# Residue replacements in an antibody Fv against a Variovorax monooxygenase

Target, an antibiotic biosynthesis monooxygenase from Variovorax: MPPSLKSLGSAESALRANHHVIVVKLPIKAGCEDFFLARMAPVVEASQIEPGVLIYQLHRGTEDASEFVTYGLFTDHNAFEQHLNSAHVSNWLAGSSAWLAAPMVVSHYALHDAA

Starting Fv: VH: QVQLVQSGAEVKKPGSSVKVSCKASGYTFTSYYIHWVRQAPGQGLEWIGYINPSNGDTEYNQKFKDKATITADESTNTAYMELSSLRSEDTAVYYCARRISFRDYWGQGTLVTVSS VL: DIQMTQSPSTLSASVGDRVTITCSASSSIGVVHWYQQKPGKAPKLLIYTQFEPESGVPARFSGSGSGTEFTLTISSLQPDDFATYYCHQSKNNLWTFGQGTKVEVK

Backbone model:
Amino acid sequence: MPPSLKSLGSAESALRANHHVIVVKLPIKAGCEDFFLARMAPVVEASQIEPGVLIYQLHRGTEDASEFVTYGLFTDHNAFEQHLNSAHVSNWLAGSSAWLAAPMVVSHYALHDAA
Amino acid sequence: QVQLVQSGAEVKKPGSSVKVSCKASGYTFTSYYIHWVRQAPGQGLEWIGYINPSNGDTEYNQKFKDKATITADESTNTAYMELSSLRSEDTAVYYCARRISFRDYWGQGTLVTVSS
Amino acid sequence: DIQMTQSPSTLSASVGDRVTITCSASSSIGVVHWYQQKPGKAPKLLIYTQFEPESGVPARFSGSGSGTEFTLTISSLQPDDFATYYCHQSKNNLWTFGQGTKVEVK
């Protein structure tokens, strides 16, 4: 736990109350993992520099190495909407059937402990 | 209990202007864009533009750049859309809307009738 | 600007029919949303992205597609489903709706 969390000001605490978390499960076709990673790397890089994207990380399954997860932390829902509508995400999604074994599963979360 | 409540119907003459209001309640007004969409009688939906109420940033459909002006007032949680130089083809129902991930909220619509 | 073309413009169907509406984009897009609209009412979001149904949407509604071609399917049409349907895209925060598909009683 970072020691700075309890020293955050009231304005910063109010902003975190709007934080929006998106978790996307990405099942990848066996044998397509390297192609997926090559196509996903520039998306991760572009997403990490978007205004309003605080965290954007790709994770690989430890039990199933063909399953991946993205974790995205956004300052608010508008930041997520702009991410979804960005060229880098839209272009990636448009070609994604080439490497997805099944439809991705998208889950939405709010910050539970915003204070 | 998110609500978007729009101003009432307007009848206007060609060449005049109209300002439609959209009062938001039940959520943090500055955290969500407000979009404006119109629908002429018997026609489909046309996007006009949006405003980010937190900073006043707007974006417009190119068709409406010289027709519509979108503003917001944080003190009253109200978005506005002004249409200038009205023509008969501007007769439509005008909606405000707020979108989130798996849900959106629309105002009830405002009929603007332009007739001579 | 990305144009969205829906097909068909009008569709006559009976309760229990499988209904398919297609939407073509003028260039590749990542996601499509689907709206339902009944006369005198504001549009209602039906499918948020082709991957996520809107909360409370009956299971008979589904979306599919990628790239430039997207489909809304109603697996068994119900009386409440006679309405106009719009596809919607928002790439680069610029919204475009399809022209609509009116589903009416046969």
């Amino acid at each position: 736990m970072p020691p700075s969390l309890k020293s955050l000001g009231s304005a910063e605490s109010a902003l975190r109350a709007n934080h929006h978390v998106i978790v996307v499960k990405l099942p990848i076709k066996a044998g397509c993992e390297d192609f997926f990673l090559a196509r996903m790397a520039p998306v991760v890089e572009a997403s990490q520099i978007e205004p309003g994207v605080l965290i954007y990380q790709l994770h690989r399954g430890t039990e199933d190495a063909s399953e991946f997860v993205t974790y995205g932390l956004f300052t608010d829902h508008n930041a997520f909407e702009q991410h979804l509508n960005s060229a880098h995400v839209s272009n990636w999604l448009a070609g994604s059937s080439a490497w997805l074994a099944a439809p991705m599963v998208v889950s939405h979360y709010a910050l539970h402990d915003a204070a | 209990q998110v609500q978007l409540v729009q101003s009432g119907a307007e009848v206007k003459k060609p060449g005049s202007s109209v300002k439609v209001s959209c009062k938001a309640s039940g959520y943090t007004f500055t955290s969500y864009y407000i979009h404006w969409v119109r629908q002429a009688p018997g026609q489909g939906l046309e996007w006009i533009g949006y405003i980010n109420p937190s900073n006043g940033d707007t974006e417009y459909n190119q068709k409406f750049k010289d027709k519509a002006t979108i503003t917001a007032d944080e003190s009253t949680n109200t978005a506005y859309m002004e249409l200038s130089s009205l023509r008969s083809e501007d007769t439509a129902v005008y909606y405000c809307a707020r979108r989130i991930s798996f849900r959106d909220y629309w105002g009830q619509g405002t009929l603007v009738t332009v007739s001579s | 600007d990305i144009q969205m073309t829906q097909s068909p413009s009008t569709l006559s169907a009976s309760v229990g029919d499988r209904v398919t509406i297609t939407c073509s984009a003028s260039s590749s897009i990542g996601v499509v949303h689907w709206y339902q609209q009944k006369p005198g009412k504001a549009p209602k979001l039906l499918i948020y992205t082709q991957f996520e149904p809107e909360s409370g949407v009956p299971a008979r509604f589904s979306g599919s597609g990628s790239g430039t071609e997207f489909t809304l399917t109603i697996s068994s049409l119900q009386p409440d489903d006679f309405a106009t349907y719009y596809c919607h895209q928002s790439k680069n925060n610029l919204w475009t709706f399809g022209q609509g598909t009116k589903v009416e009683v046969k």

The site combines polar helical residues (Asn18, His77, Asn78, Glu81, Gln82, Asn85) with a hydrophobic patch (Leu84, Leu93, Met104, Val106) bordered by His108. Binder residues carry H: for the heavy chain or L: for the light chain, and target residues have no prefix. Numbering is sequential along each chain. All structures and binding effects here are computed, and confirming them would take experiments.

## 1. H:Ser101

With alanine in place of H:Ser101 in CDR-H3, the variant is predicted to bind worse than the starting design. Serine packs against His108 and hydrogen-bonds to it, whereas the alanine variant cannot be placed reliably. The hydroxyl may help steady the starting arrangement.

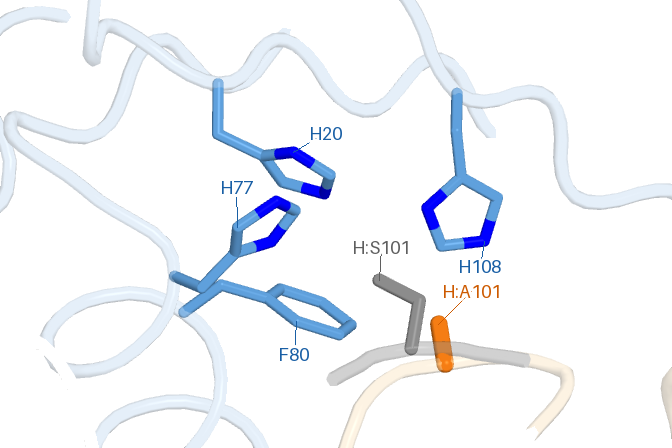
Alanine in place of H:Ser101 near His77 and His108, with the old side chain gray, the new one orange and target residues blue. Each close-up shows one of several predicted models, with close polar atoms joined by dashes; the text goes by what most predictions agree on, which may be fewer bonds.

## 2. L:Ile29 and L:Gly30

Leucine in place of L:Ile29, together with glutamine in place of L:Gly30, underperforms the starting design in silico. Both original CDR-L1 residues graze Ser90 and Ala94, and the variant has no dependable binding geometry. Crowding against the helix is plausible, but neither replacement can be singled out.

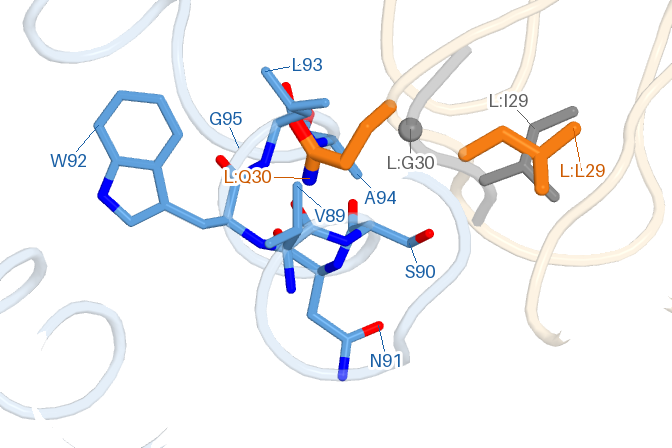
Leucine in place of L:Ile29 and glutamine in place of L:Gly30, overlaid on the earlier pose near Ser90, Leu93 and Ala94.

## 3. L:Tyr48

Glutamate in place of the framework residue L:Tyr48 outperforms the starting design in silico and becomes the running best. Tyrosine hydrogen-bonds to Glu81, while glutamate makes no lasting target contact. Elsewhere, H:Phe102 and L:Phe51 gain packing against Val106, and L:Gln50 forms a backbone-to-backbone hydrogen bond with Met104. H:Ser101 lets go of His108, and L:Glu52 of Val106. The benefit therefore seems indirect, perhaps from the binder settling onto the hydrophobic patch.

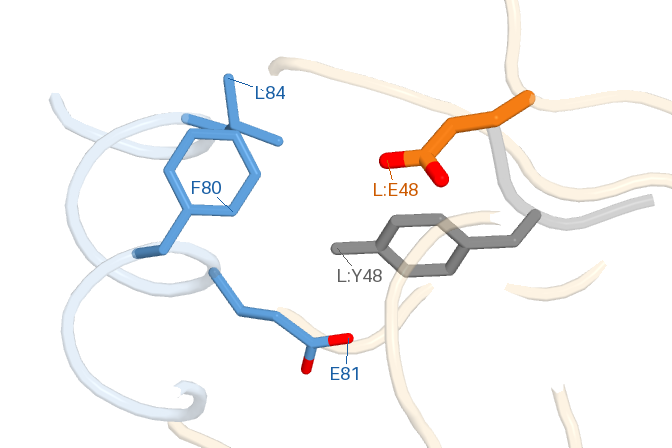
Glutamate in place of L:Tyr48, with Phe80, Glu81 and Leu84.

## 4. H:Ser54

Tyrosine in place of H:Ser54 in CDR-H2 leaves predicted binding about the same, and the running best stands. Serine has no steady partner, whereas the ring reaches Asn18. Hydrogen bonds also appear from H:Tyr33 to Asn78 and from the L:Ser90 backbone to Gln82, yet the added contacts bring no clear benefit.

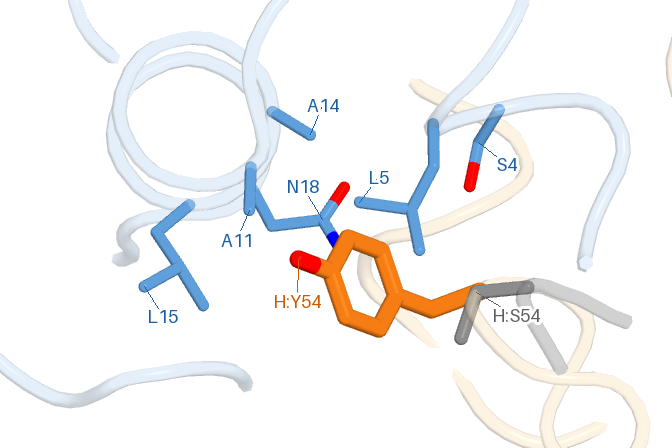
Tyrosine in place of H:Ser54, with Ala14, Leu15 and Asn18.

## 5. L:Asn93

A variant with histidine in place of L:Asn93 in CDR-L3 underperforms the running best in silico. Either residue only brushes Glu81 and Gln82, so the contacts do not explain the loss.

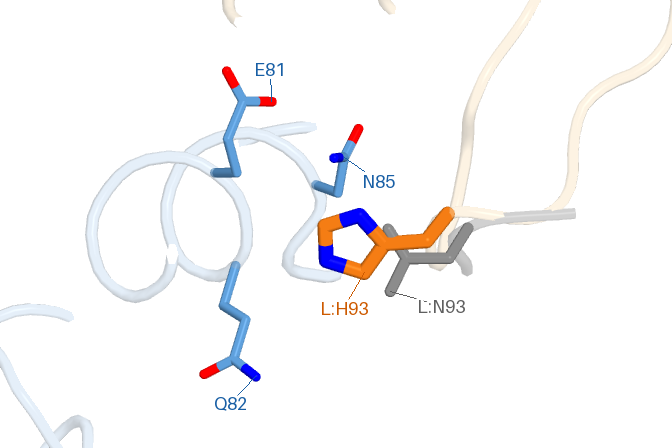
Histidine in place of L:Asn93 near Glu81, Gln82 and Asn85, with the earlier binder overlaid on the new pose.

## 6. H:Ile100

Leucine in place of H:Ile100 in CDR-H3 roughly matches the running best in silico and is not kept. Isoleucine rests against His77, while leucine holds no stable contact, which suggests that this packing contributes little here.

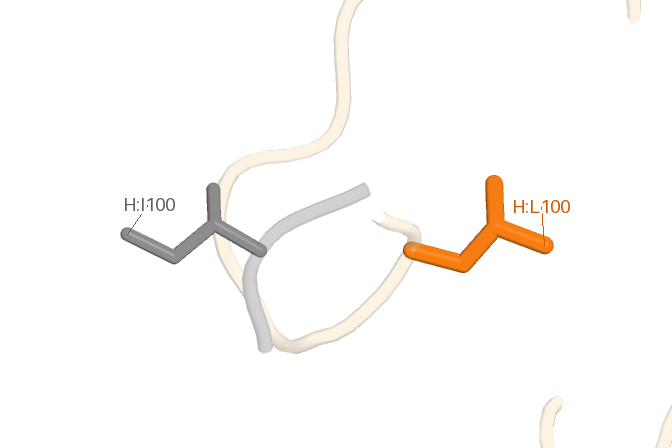
Leucine in place of H:Ile100, with the earlier binder overlaid on the new pose.

## 7. L:Gly30

With tyrosine in place of L:Gly30, the Fv is predicted to bind far worse than the running best. Glycine lightly touches Ser90 and Leu93, and the variant yields no credible complex. CDR-L1 probably lacks room for a ring here, or needs a backbone shape that glycine adopts most easily.

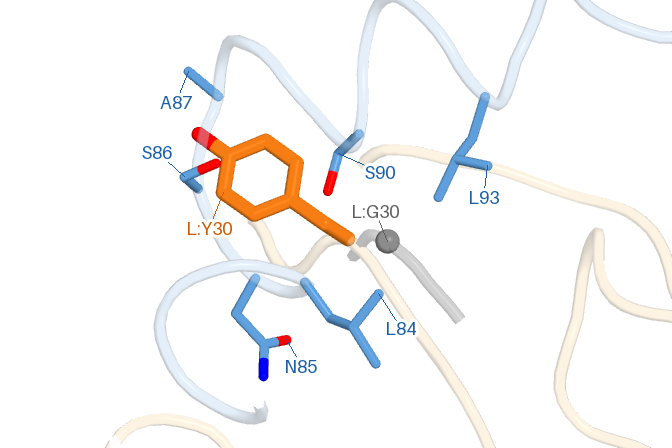
Tyrosine in place of L:Gly30, with Asn85, Ser90 and Leu93.

## 8. L:Ile29 and L:Lys91

Combining glutamate in place of L:Ile29 with tyrosine in place of L:Lys91 in CDR-L3 greatly underperforms the running best in silico. The originals merely skim Ser90 and Asn85, respectively, yet the variant's placement is uncertain. A charge at a typically inward-facing position could disturb CDR-L1, although the tyrosine may also be responsible.

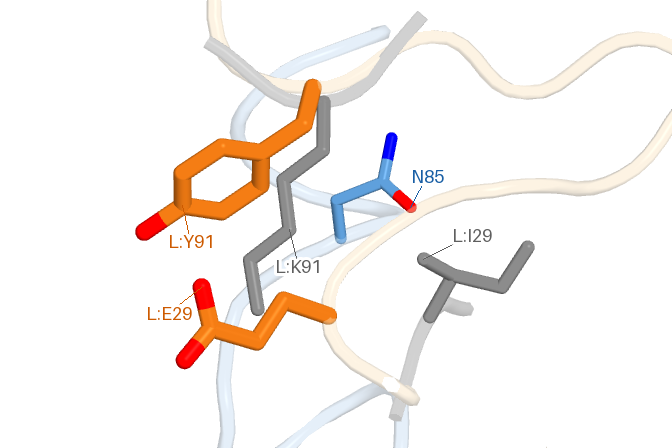
Glutamate in place of L:Ile29 and tyrosine in place of L:Lys91, overlaid on the earlier pose near Asn85.

## 9. H:Ser54 and H:Phe102

Tyrosine in place of H:Ser54, now with isoleucine in place of H:Phe102 in CDR-H3, is predicted to bind better, and both join the running best. Unlike serine, H:Tyr54 contacts Asn18 and hydrogen-bonds to Arg16, while isoleucine preserves the packing against Val106. H:Ser101 again meets His108, and the backbones of H:Arg99 and L:Ser90 gain hydrogen bonds to His77 and Gln82, respectively.

Because the tyrosine alone is neutral, the gain appears to need isoleucine, by itself or in partnership. Its smaller side chain may let CDR-H3 sit closer.

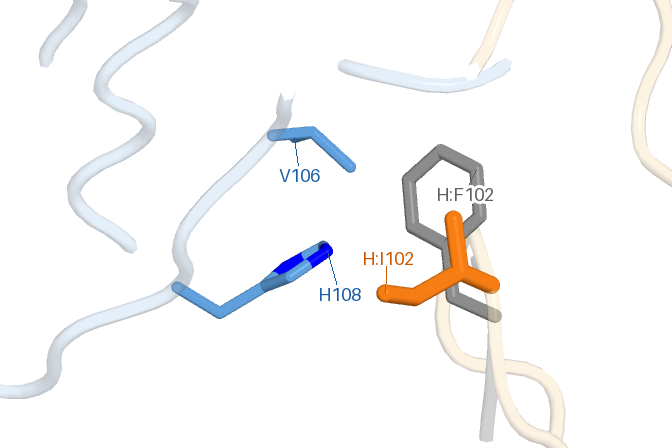
Isoleucine in place of H:Phe102, with Val106 and His108.

## 10. H:Tyr32 and L:Gly30

Serine in place of both H:Tyr32 in CDR-H1 and L:Gly30 gives far worse predicted binding than the running best. Beforehand, the ring lies against His20 and His77, and the glycine backbone hydrogen-bonds to Asn85 and Ser90. Afterwards, no trustworthy pose emerges. Lost aromatic packing, a disturbed CDR-L1 or both could account for this.

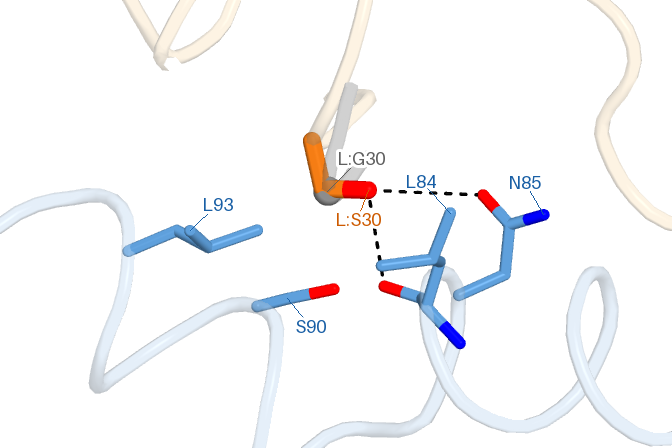
Serine in place of L:Gly30, with Leu84, Asn85, Ser90 and Leu93.

## 11. L:Asn92

Aspartate in place of L:Asn92 in CDR-L3 underperforms the running best in silico. The backbone hydrogen bond to Gln82 survives, but H:Arg99 loses its bond to His77 and H:Ser101 its packing against His108. Added negative charge may be unwelcome beside the helix bearing Glu81.

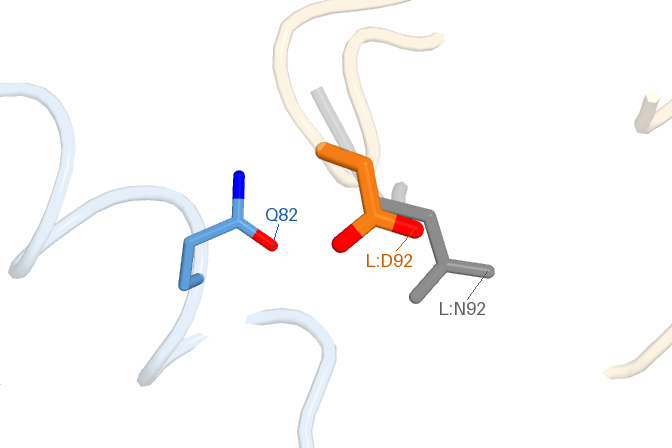
Aspartate in place of L:Asn92, with Gln82.

## 12. H:Ser101 and L:Asn93

With aspartate in place of H:Ser101 and tyrosine in place of L:Asn93, the variant is predicted to bind far worse than the running best. Aspartate keeps a backbone hydrogen bond to His77 but trades Val106 and His108 for His20. Tyrosine packs against Asn78 and Gln82 without asparagine's hydrogen bonds to them.

The pose shifts, taking H:Tyr32 off His20 and His77 and costing H:Tyr33 its packing against Asn78. New contacts, including H:Ile102 with His108 and L:Glu48 with His77, apparently do not compensate. Either replacement could drive the loss.

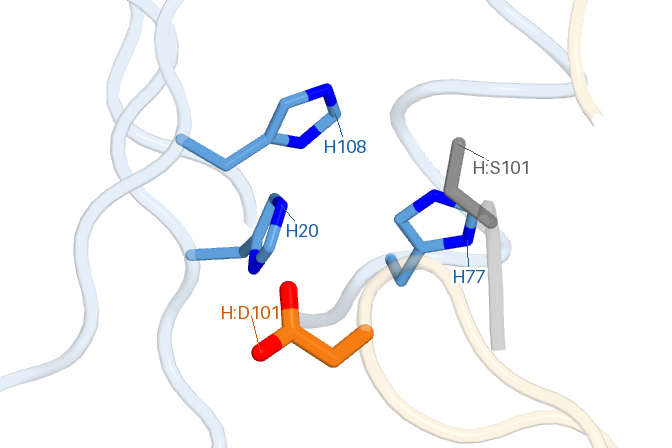
Aspartate in place of H:Ser101 near His20, His77 and His108, with the earlier binder overlaid on the new pose.

## 13. L:Phe51

Alanine in place of L:Phe51 in CDR-L2 underperforms the running best by a wide margin in silico. Phenylalanine spans Leu84, Met104 and Val106, and without it the binder has no well-defined position. A methyl group is probably too small to anchor this patch.

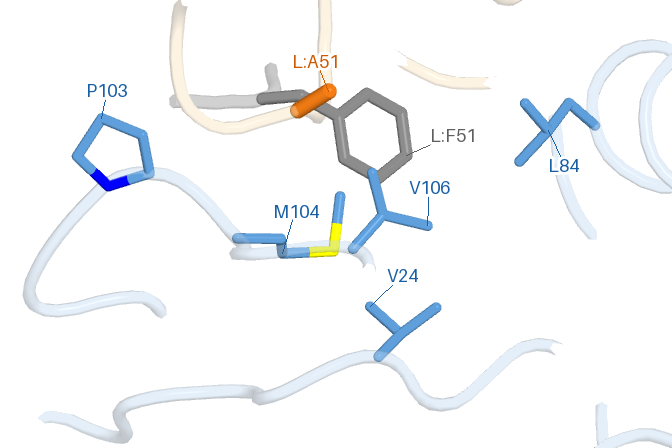
Alanine in place of L:Phe51, overlaid on the earlier pose near Leu84, Met104 and Val106.

## 14. H:Ile100

Phenylalanine in place of H:Ile100 is predicted to bind about as well as the running best and is not carried forward. The ring retains packing against His77 and His108 and adds His20. Taken with the leucine variant, this suggests a position tolerant of different hydrophobic shapes.

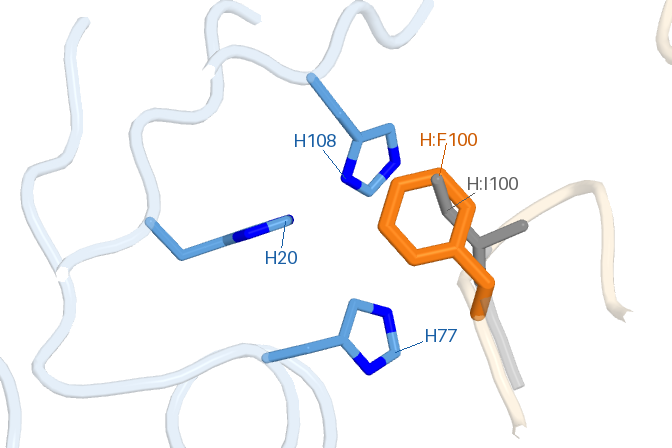
Phenylalanine in place of H:Ile100, with His20, His77 and His108.

## 15. L:Gln50

Phenylalanine in place of L:Gln50 in CDR-L2 far outperforms the running best in silico and is kept. Both residues pack against Leu93 and pair their backbone with that of Met104, while the H:Arg99 backbone bond to His77 disappears. The contacts alone do not explain the gain, but a nonpolar ring plausibly suits Leu93 better than an amide that must shed water.

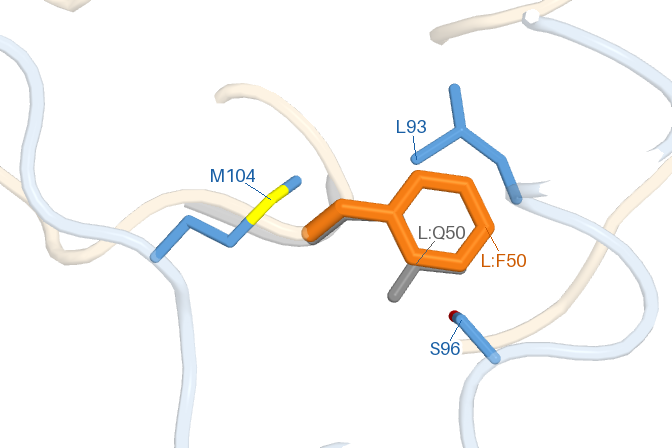
Phenylalanine in place of L:Gln50, with Leu93, Ser96 and Met104.

## The resulting design and the target's preferences

Variant 15 is the overall best and is predicted to bind far better than the start, with a confidently modelled interface. It carries the replacements H:Tyr54, H:Ile102, L:Glu48 and L:Phe50.

Final Fv: VH: QVQLVQSGAEVKKPGSSVKVSCKASGYTFTSYYIHWVRQAPGQGLEWIGYINPYNGDTEYNQKFKDKATITADESTNTAYMELSSLRSEDTAVYYCARRISIRDYWGQGTLVTVSS VL: DIQMTQSPSTLSASVGDRVTITCSASSSIGVVHWYQQKPGKAPKLLIETFFEPESGVPARFSGSGSGTEFTLTISSLQPDDFATYYCHQSKNNLWTFGQGTKVEVK

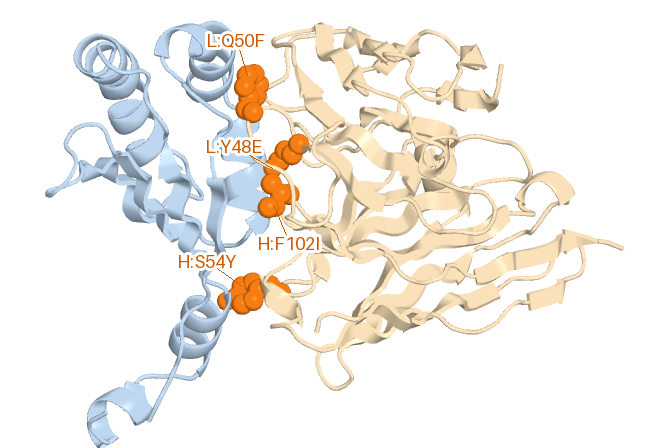
The final complex, with the target pale blue, the binder pale orange and side chains that differ from the start as orange spheres.

The predictions favor nonpolar coverage of the hydrophobic patch: L:Phe50 against Leu93, L:Phe51 across Leu84, Met104 and Val106, and the compact H:Ile102 against Val106, tested only alongside H:Tyr54. They also prefer glutamate in place of L:Tyr48, even at the cost of a hydrogen bond.

Along the helices, the favored design keeps L:Gly30 close to Asn85 and Ser90, the neutral amides L:Asn92 and L:Asn93 by Gln82, and the rings of H:Tyr32 and H:Tyr33 against His77 and Asn78. Small, polar H:Ser101 sits by His108, while H:Ile100 tolerates leucine or phenylalanine.

The predictions disfavor bulk at L:Gly30, alanine at L:Phe51 or H:Ser101, negative charge at L:Asn92 and histidine at L:Asn93. Replacements at L:Ile29, L:Lys91 and H:Tyr32 also warrant caution, although they are tested only in pairs. Overall, matching the local chemistry appears to matter more than adding contacts.